# A nanobody against a bacterial deaminase-reductase domain

The nanobody covers a patch of loops and short helices on a bacterial bifunctional deaminase-reductase C-terminal domain-containing protein. This surface offers several arginines, two closely spaced aspartates and exposed backbone. All structures and outcomes here come from computation rather than measurement.

Target sequence: MNMVASVDGATAVDGRSGPLGGDADRSLLGILRGLADVVLVGAGTVRAEGYGPPRTPPTPVAERRTARNQAPRPRLAVMSGRLDLDPAAPLFTGGDPSDPPPLVYTTSAARAERLAALAGVAEVVVAHGERVEPTWLLADLHARGAGTVVCEGGPGLNGQLARAGLVDEWCVTVSPRLVGGGAGLLAGPPVTSPLPLRLAHVLAEDGFLFCRWLAG

Starting binder: EVQLVESGGGVVQPGGSLRLSCAASGFTFSNYTMEWVRQAPGKGPEWVSSIFIGGSSAYYADSVKGRFTISRDNSKNTLYLQMNSLRPEDTALYYCARGGGVDDDGDDPEDGYSSQGTLVTVSS

Predicted structure:
Amino acid sequence: MNMVASVDGATAVDGRSGPLGGDADRSLLGILRGLADVVLVGAGTVRAEGYGPPRTPPTPVAERRTARNQAPRPRLAVMSGRLDLDPAAPLFTGGDPSDPPPLVYTTSAARAERLAALAGVAEVVVAHGERVEPTWLLADLHARGAGTVVCEGGPGLNGQLARAGLVDEWCVTVSPRLVGGGAGLLAGPPVTSPLPLRLAHVLAEDGFLFCRWLAG
Amino acid sequence: EVQLVESGGGVVQPGGSLRLSCAASGFTFSNYTMEWVRQAPGKGPEWVSSIFIGGSSAYYADSVKGRFTISRDNSKNTLYLQMNSLRPEDTALYYCARGGGVDDDGDDPEDGYSSQGTLVTVSS
Repeated sequence: MNMVASVDGATAVDGRSGPLGGDADRSLLGILRGLADVVLVGAGTVRAEGYGPPRTPPTPVAERRTARNQAPRPRLAVMSGRLDLDPAAPLFTGGDPSDPPPLVYTTSAARAERLAALAGVAEVVVAHGERVEPTWLLADLHARGAGTVVCEGGPGLNGQLARAGLVDEWCVTVSPRLVGGGAGLLAGPPVTSPLPLRLAHVLAEDGFLFCRWLAG
Repeated sequence: EVQLVESGGGVVQPGGSLRLSCAASGFTFSNYTMEWVRQAPGKGPEWVSSIFIGGSSAYYADSVKGRFTISRDNSKNTLYLQMNSLRPEDTALYYCARGGGVDDDGDDPEDGYSSQGTLVTVSS
């Protein structure tokens, strides 16, 4: 999981995370995406941030991907239970033709019109029932060859993965700002007891802290 | 509190036009997909049109394509539906609905709020 938060724990300003970011944070995002087979993101974050197609990483990262026998770019996967996504959005329309289309995980609640509209621009995967269960989602990604999945939020998706015990690493950037209010790192029902984390390292640059915790 | 208030319905002859409005309050309008839904007498709800957050992207049910135009004015928190070349089968209660927002990961049914509607009658 990779997220940015203010000193007081907010993950967004007016529904957007961009005001919390910086050059070092954007560089770290590029590195984490460079490791990923799949970038997983919730529909709300896609709507808020205006996701584009995955870009070719810089040459050193691209060479390491080739050496690891990974695809040239990570594949984008979006969780959208009602399929409320714009088929004309840049993430669907601007990608490299040699890449597989974005994955979209949805439910039986998706309207047939939305399924038809996205079928030409995405690979739509319909879960059984009215929810995309996190264990099923990650099992399907694994079956498609995803060894490393980087989740970029939002807080609702983070909460679902956390409650299911499915997050191995928490990469949290602390932005040198105070916001007051807004969504935290996790949304939805609270965990029944605090989840223990083990600090792997902290890096500091430009007033930002780049924290990596491991589950367990 | 979330409020959606429709207006502009009425009685019109076939081939006529109406423009529906939906005034929104109690939430950040520009952060949500907005939709029009209709319900004809004795039938279930039918999706009519959607307009997405990030621009002028708009989508329509096959039954209304080329005749209806959805639009929004984020500065006035208002959603519109321009209905042209109306037919008797367009007779229904029309209501606006709030779709997915920027903090909705796609699983929260509360993001689908709707309202009372405005009646459109197309009579020969």

Numbering is sequential along each chain rather than following an antibody scheme. Each mutant is compared with the template, the best design so far.

## CDR1, CDR2 and the long third loop

Carrying S57→V and P109→Y, the binder is predicted to attach far less firmly. In CDR2, valine cannot keep serine's hydrogen bond to target D86, while in the long loop a bulky ring replaces a proline that grazes target R82. The mutant has no reliable placement, and either replacement could be responsible.

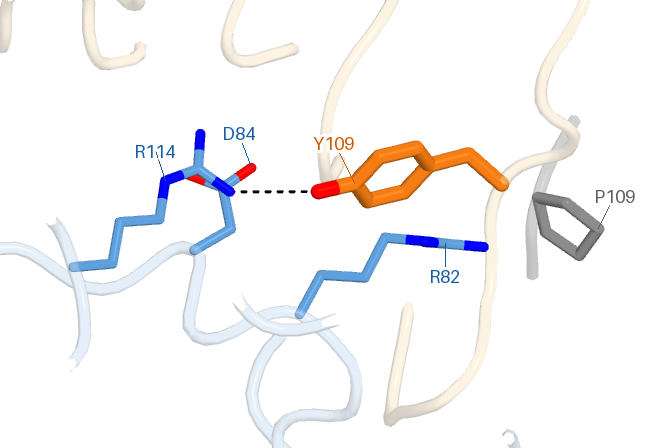
P109→Y is shown near target R82, D84 and R114, with the old side chain gray, the new one orange and target residues blue. The close-ups each come from a single predicted structure, whose polar contacts are dashed; the text follows the consensus of the predictions, so the two can differ.

For E35→S with G99→K, the prediction is a large setback. Binder E35 in CDR1 forms salt bridges with target R111 and R114, and binder G99 brushes target D84. Removing an acid and adding a base plausibly suits those arginines poorly, though no dependable complex emerges to confirm it.

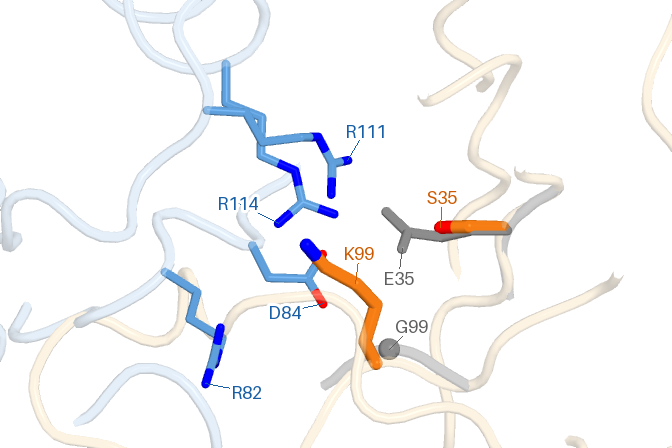
E35→S and G99→K are laid onto the template's pose beside target R82, D84, R111 and R114.

With F52→R and D104→T in place, predicted binding falls sharply. Binder F52 lies against target D84, L85 and D86, while the backbone of binder D104 hydrogen-bonds to target G44 and R47. Lost aromatic packing may contribute, but the new contacts are too uncertain to read.

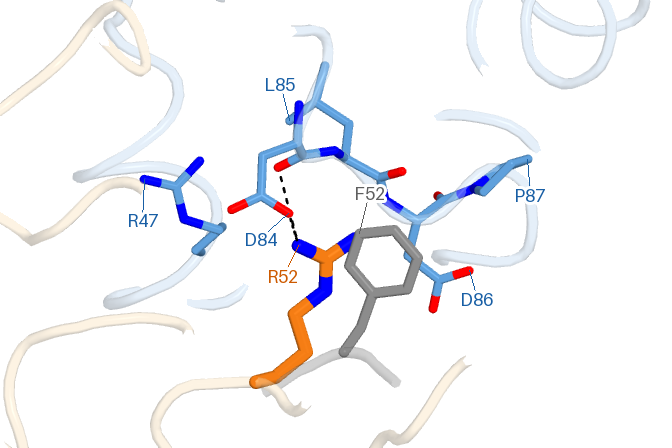
F52→R is shown with target R47 and D84 through P87.

The Y59→L mutant brings a gain in predicted affinity and becomes the template. This CDR2 position gives up hydrogen bonds to target D86 and the A88 backbone, keeps its contact with target P87 and reaches A117. Leucine may suit that nonpolar pair, although the long loop also gains one hydrogen bond and loses another.

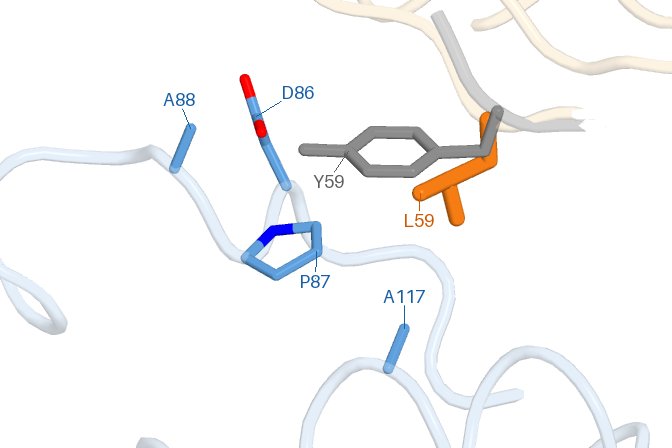
Y59→L is shown with target D86, P87, A88 and A117.

The thing to know about F52→V is that it weakens the modelled interaction. Phenylalanine spans target L85, D86 and P87 in this template, whereas valine reaches only D86. The smaller side chain probably covers too little of this target loop.

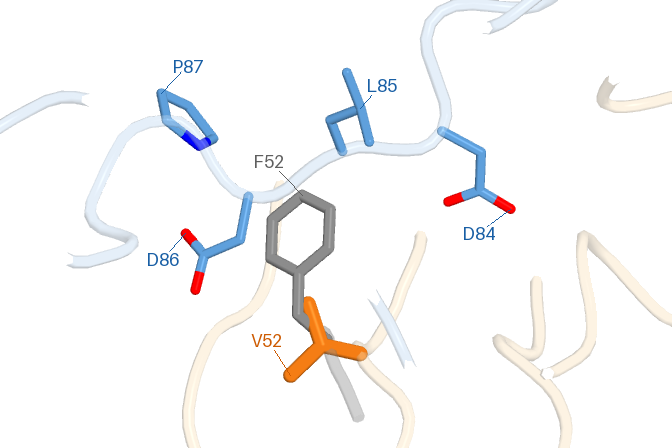
F52→V is shown against target D84, L85, D86 and P87.

## Along the long loop

Carrying G101→N and V102→A, the binder is expected to hold far less firmly. The backbone of binder G101 hydrogen-bonds to target R47, and binder V102 rests on target G15 and A48. Asparagine may restrict the turn and alanine offers less packing, but the mutant cannot be placed with confidence.

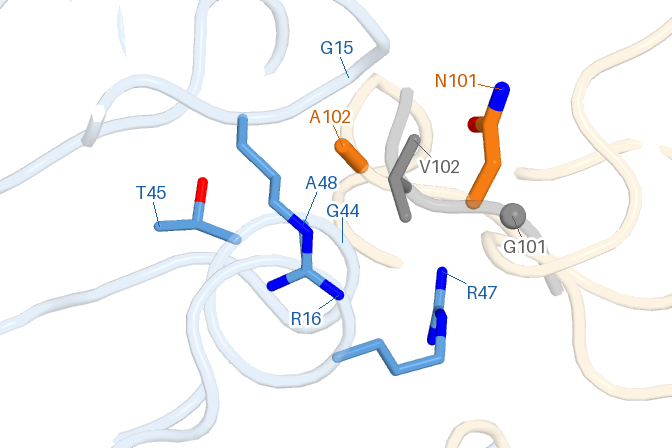
G101→N and V102→A are shown near target G15, G44, R47 and A48.

E110→Q with G112→Y amounts to a predicted improvement, and both join the template. Binder position 110 loses a glancing contact with target R82, while the new tyrosine hydrogen-bonds to target R111, where glycine had no lasting partner. Since they arrive together, neither can take the credit alone.

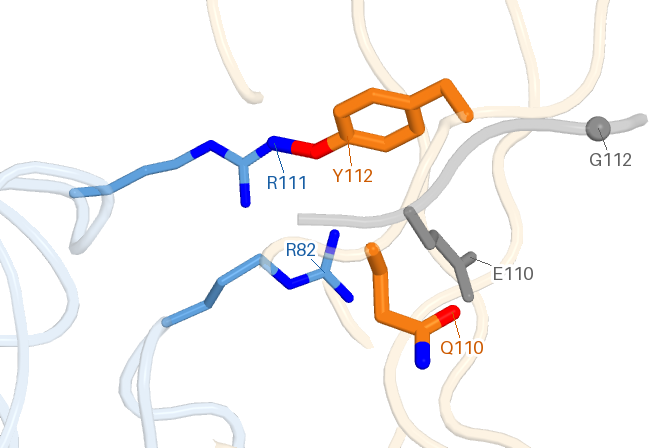
E110→Q and G112→Y are shown with target R82 and R111.

With V102→Q and D107→T in place, computed binding drops steeply. In the template, binder V102 touches target A48, and binder D107 makes a salt bridge with target R131 and a hydrogen bond to Q160. Losing that charge is one possible cause, though there is no trustworthy structure to check.

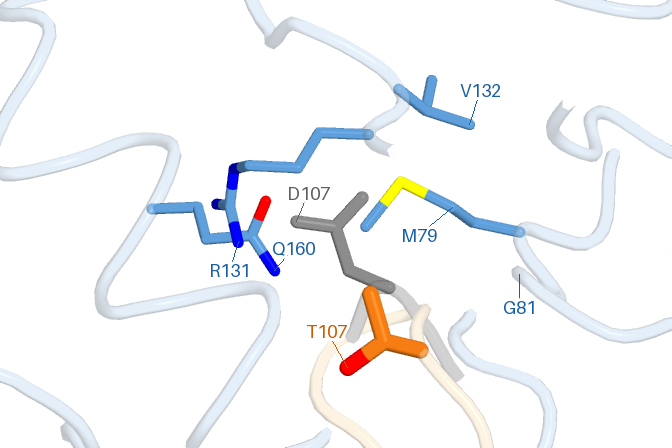
D107→T is shown near target M79, G81, R131 and Q160.

The mutant combining F52→L and D107→P shows a large loss of predicted affinity. It removes both the ring lying over target L85 to P87 and the acid paired with target R131. Proline could also distort the loop, but without a settled binding mode these effects cannot be separated.

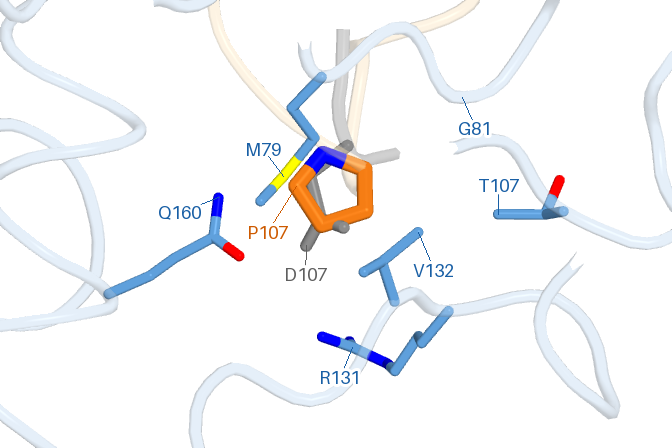
D107→P is shown near target M79, G81, R131 and Q160.

The point about Y112→D is that it leaves the predicted interaction about the same. Aspartate finds no lasting partner, so the hydrogen bond to target R111 goes, as does one from binder S50 to target R114. Neither bond appears essential. The template keeps its tyrosine.

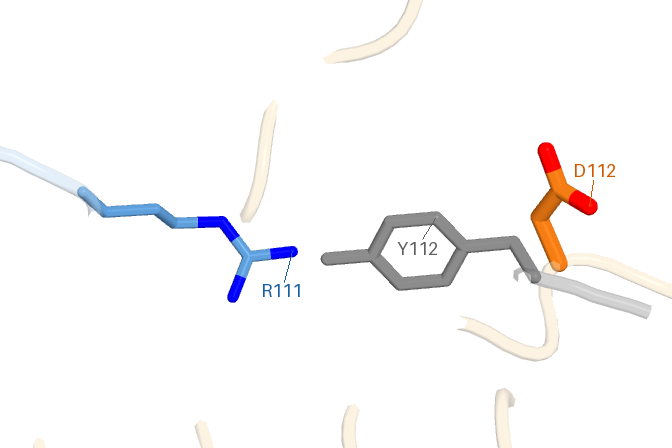
Y112→D is shown beside target R111.

## The long loop and the neighbouring CDRs

Carrying L59→Y and G106→N, the binder is predicted to attach more firmly, and this becomes the template. The restored tyrosine again hydrogen-bonds to target D86. Asparagine keeps glycine's backbone bond to target G81 and adds packing against M79. Nearby, binder D107 gains a salt bridge and a backbone bond with target R82, and binder P109 meets target A109. A better-seated loop may explain the gain, but neither replacement is tested alone on this template.

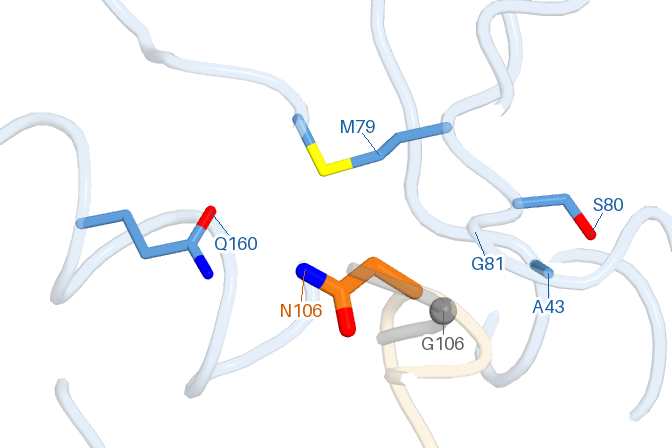
G106→N is shown among target A43, M79, S80, G81 and Q160.

The computed verdict on T33→R with D105→L is a large setback. Binder D105 nestles against target G154 to G156 and hydrogen-bonds to backbone at the start of a helix, a favourable place for an acid. Leucine holds no steady contact there. In CDR1, arginine adds a salt bridge to threonine's contact with target D84, but brings positive charge near target R111. Either change could hurt.

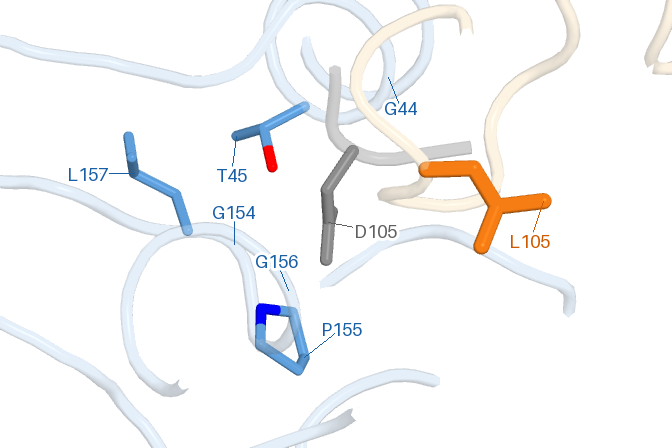
D105→L is shown with target G44, T45 and G154 through L157.

With D107→G and D111→Q in place, predicted binding falls a long way. Binder D107 now pairs with target R47 and R82 and hydrogen-bonds to S80, whereas binder D111 only skims target R82. That makes the glycine the likelier cause, although the mutant's own contacts cannot be resolved.

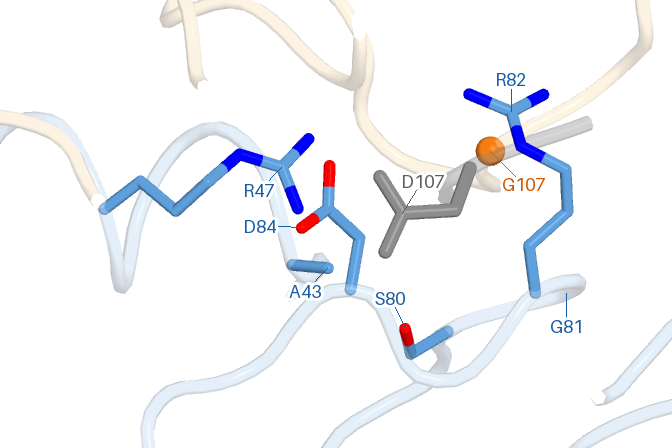
D107→G is shown among target R47, S80, G81, R82 and D84.

The mutant with E35→D and D104→N comes out roughly level in predicted affinity and is not carried forward. The shorter acid still reaches target R111 and R114, though it sits near the like-charged target D84. Binder position 104 trades its bonds to target G44, R47 and R82 for packing on P155. New links from binder D103 to target T45 and binder D108 to target R131 may compensate.

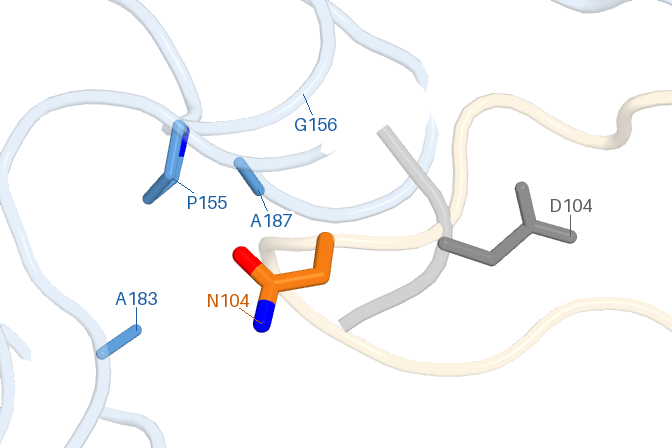
D104→N is shown near target P155, G156, A183 and A187, with the old binder laid onto the new pose.

## The edge of CDR2

What matters about Y59→N with Q110→E is that the pair weakens the predicted interaction. Asparagine loses tyrosine's hydrogen bond to target D86 and scarcely reaches P87. The glutamate gains a salt bridge with target R131, but this and other new bonds from the long loop apparently fail to make up the difference.

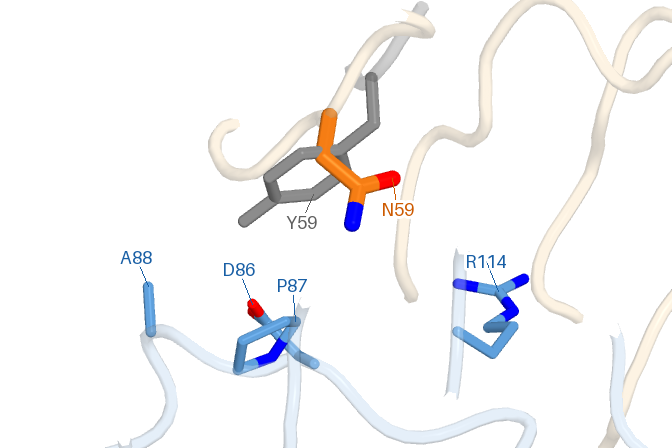
Y59→N is shown with target D86, P87, A88 and R114.

Carrying Y59→V, the binder is expected to attach less firmly. Valine still touches target P87 but makes neither tyrosine's bond to target D86 nor leucine's contact with target A117. Since leucine does well without that bond in an earlier template, insufficient reach is a plausible explanation.

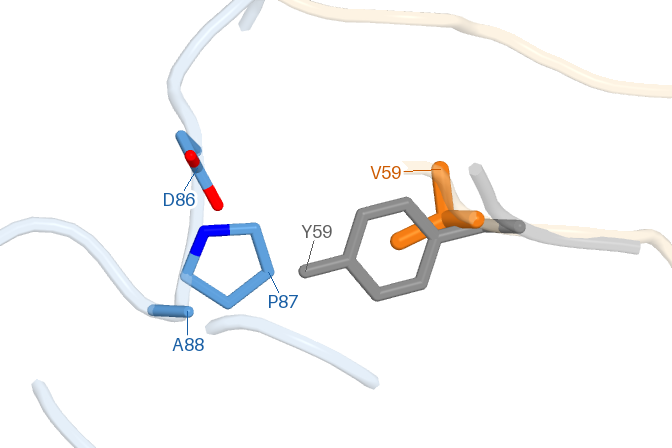
Y59→V is shown with target D86, P87 and A88.

## The whole interface

The best design carries G106→N, E110→Q and G112→Y, with tyrosine back at position 59. It is predicted to bind far better than the start, and its modelled interface is moderately confident.

Final binder: EVQLVESGGGVVQPGGSLRLSCAASGFTFSNYTMEWVRQAPGKGPEWVSSIFIGGSSAYYADSVKGRFTISRDNSKNTLYLQMNSLRPEDTALYYCARGGGVDDDNDDPQDYYSSQGTLVTVSS

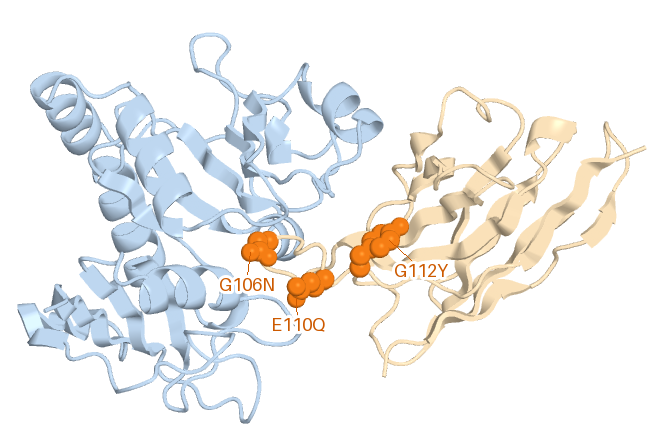
The final complex shows the target in pale blue and the binder in pale orange, with side chains that differ from the start as orange spheres.

The predictions favor a binder that meets the target's arginines with acids. Binder position 35 faces target R111 and R114 and appears to accept glutamate or aspartate. Binder D107 pairs with target R47 and R82, while binder D105 sits against the backbone around target G156. Every mutant lacking one of these acids fares much worse, though each also carries a second replacement.

Over target L85 to P87, they favor substantial CDR2 side chains: phenylalanine at 52, and tyrosine or leucine at 59. They also support keeping binder S57, G101 and V102, along with N106 and Q110, all on the evidence of paired changes, while position 112 tolerates either tyrosine or aspartate. The changes to avoid are shrinking the side chains at binder 52 and 59 and removing the negative charge at 35, 105 or 107.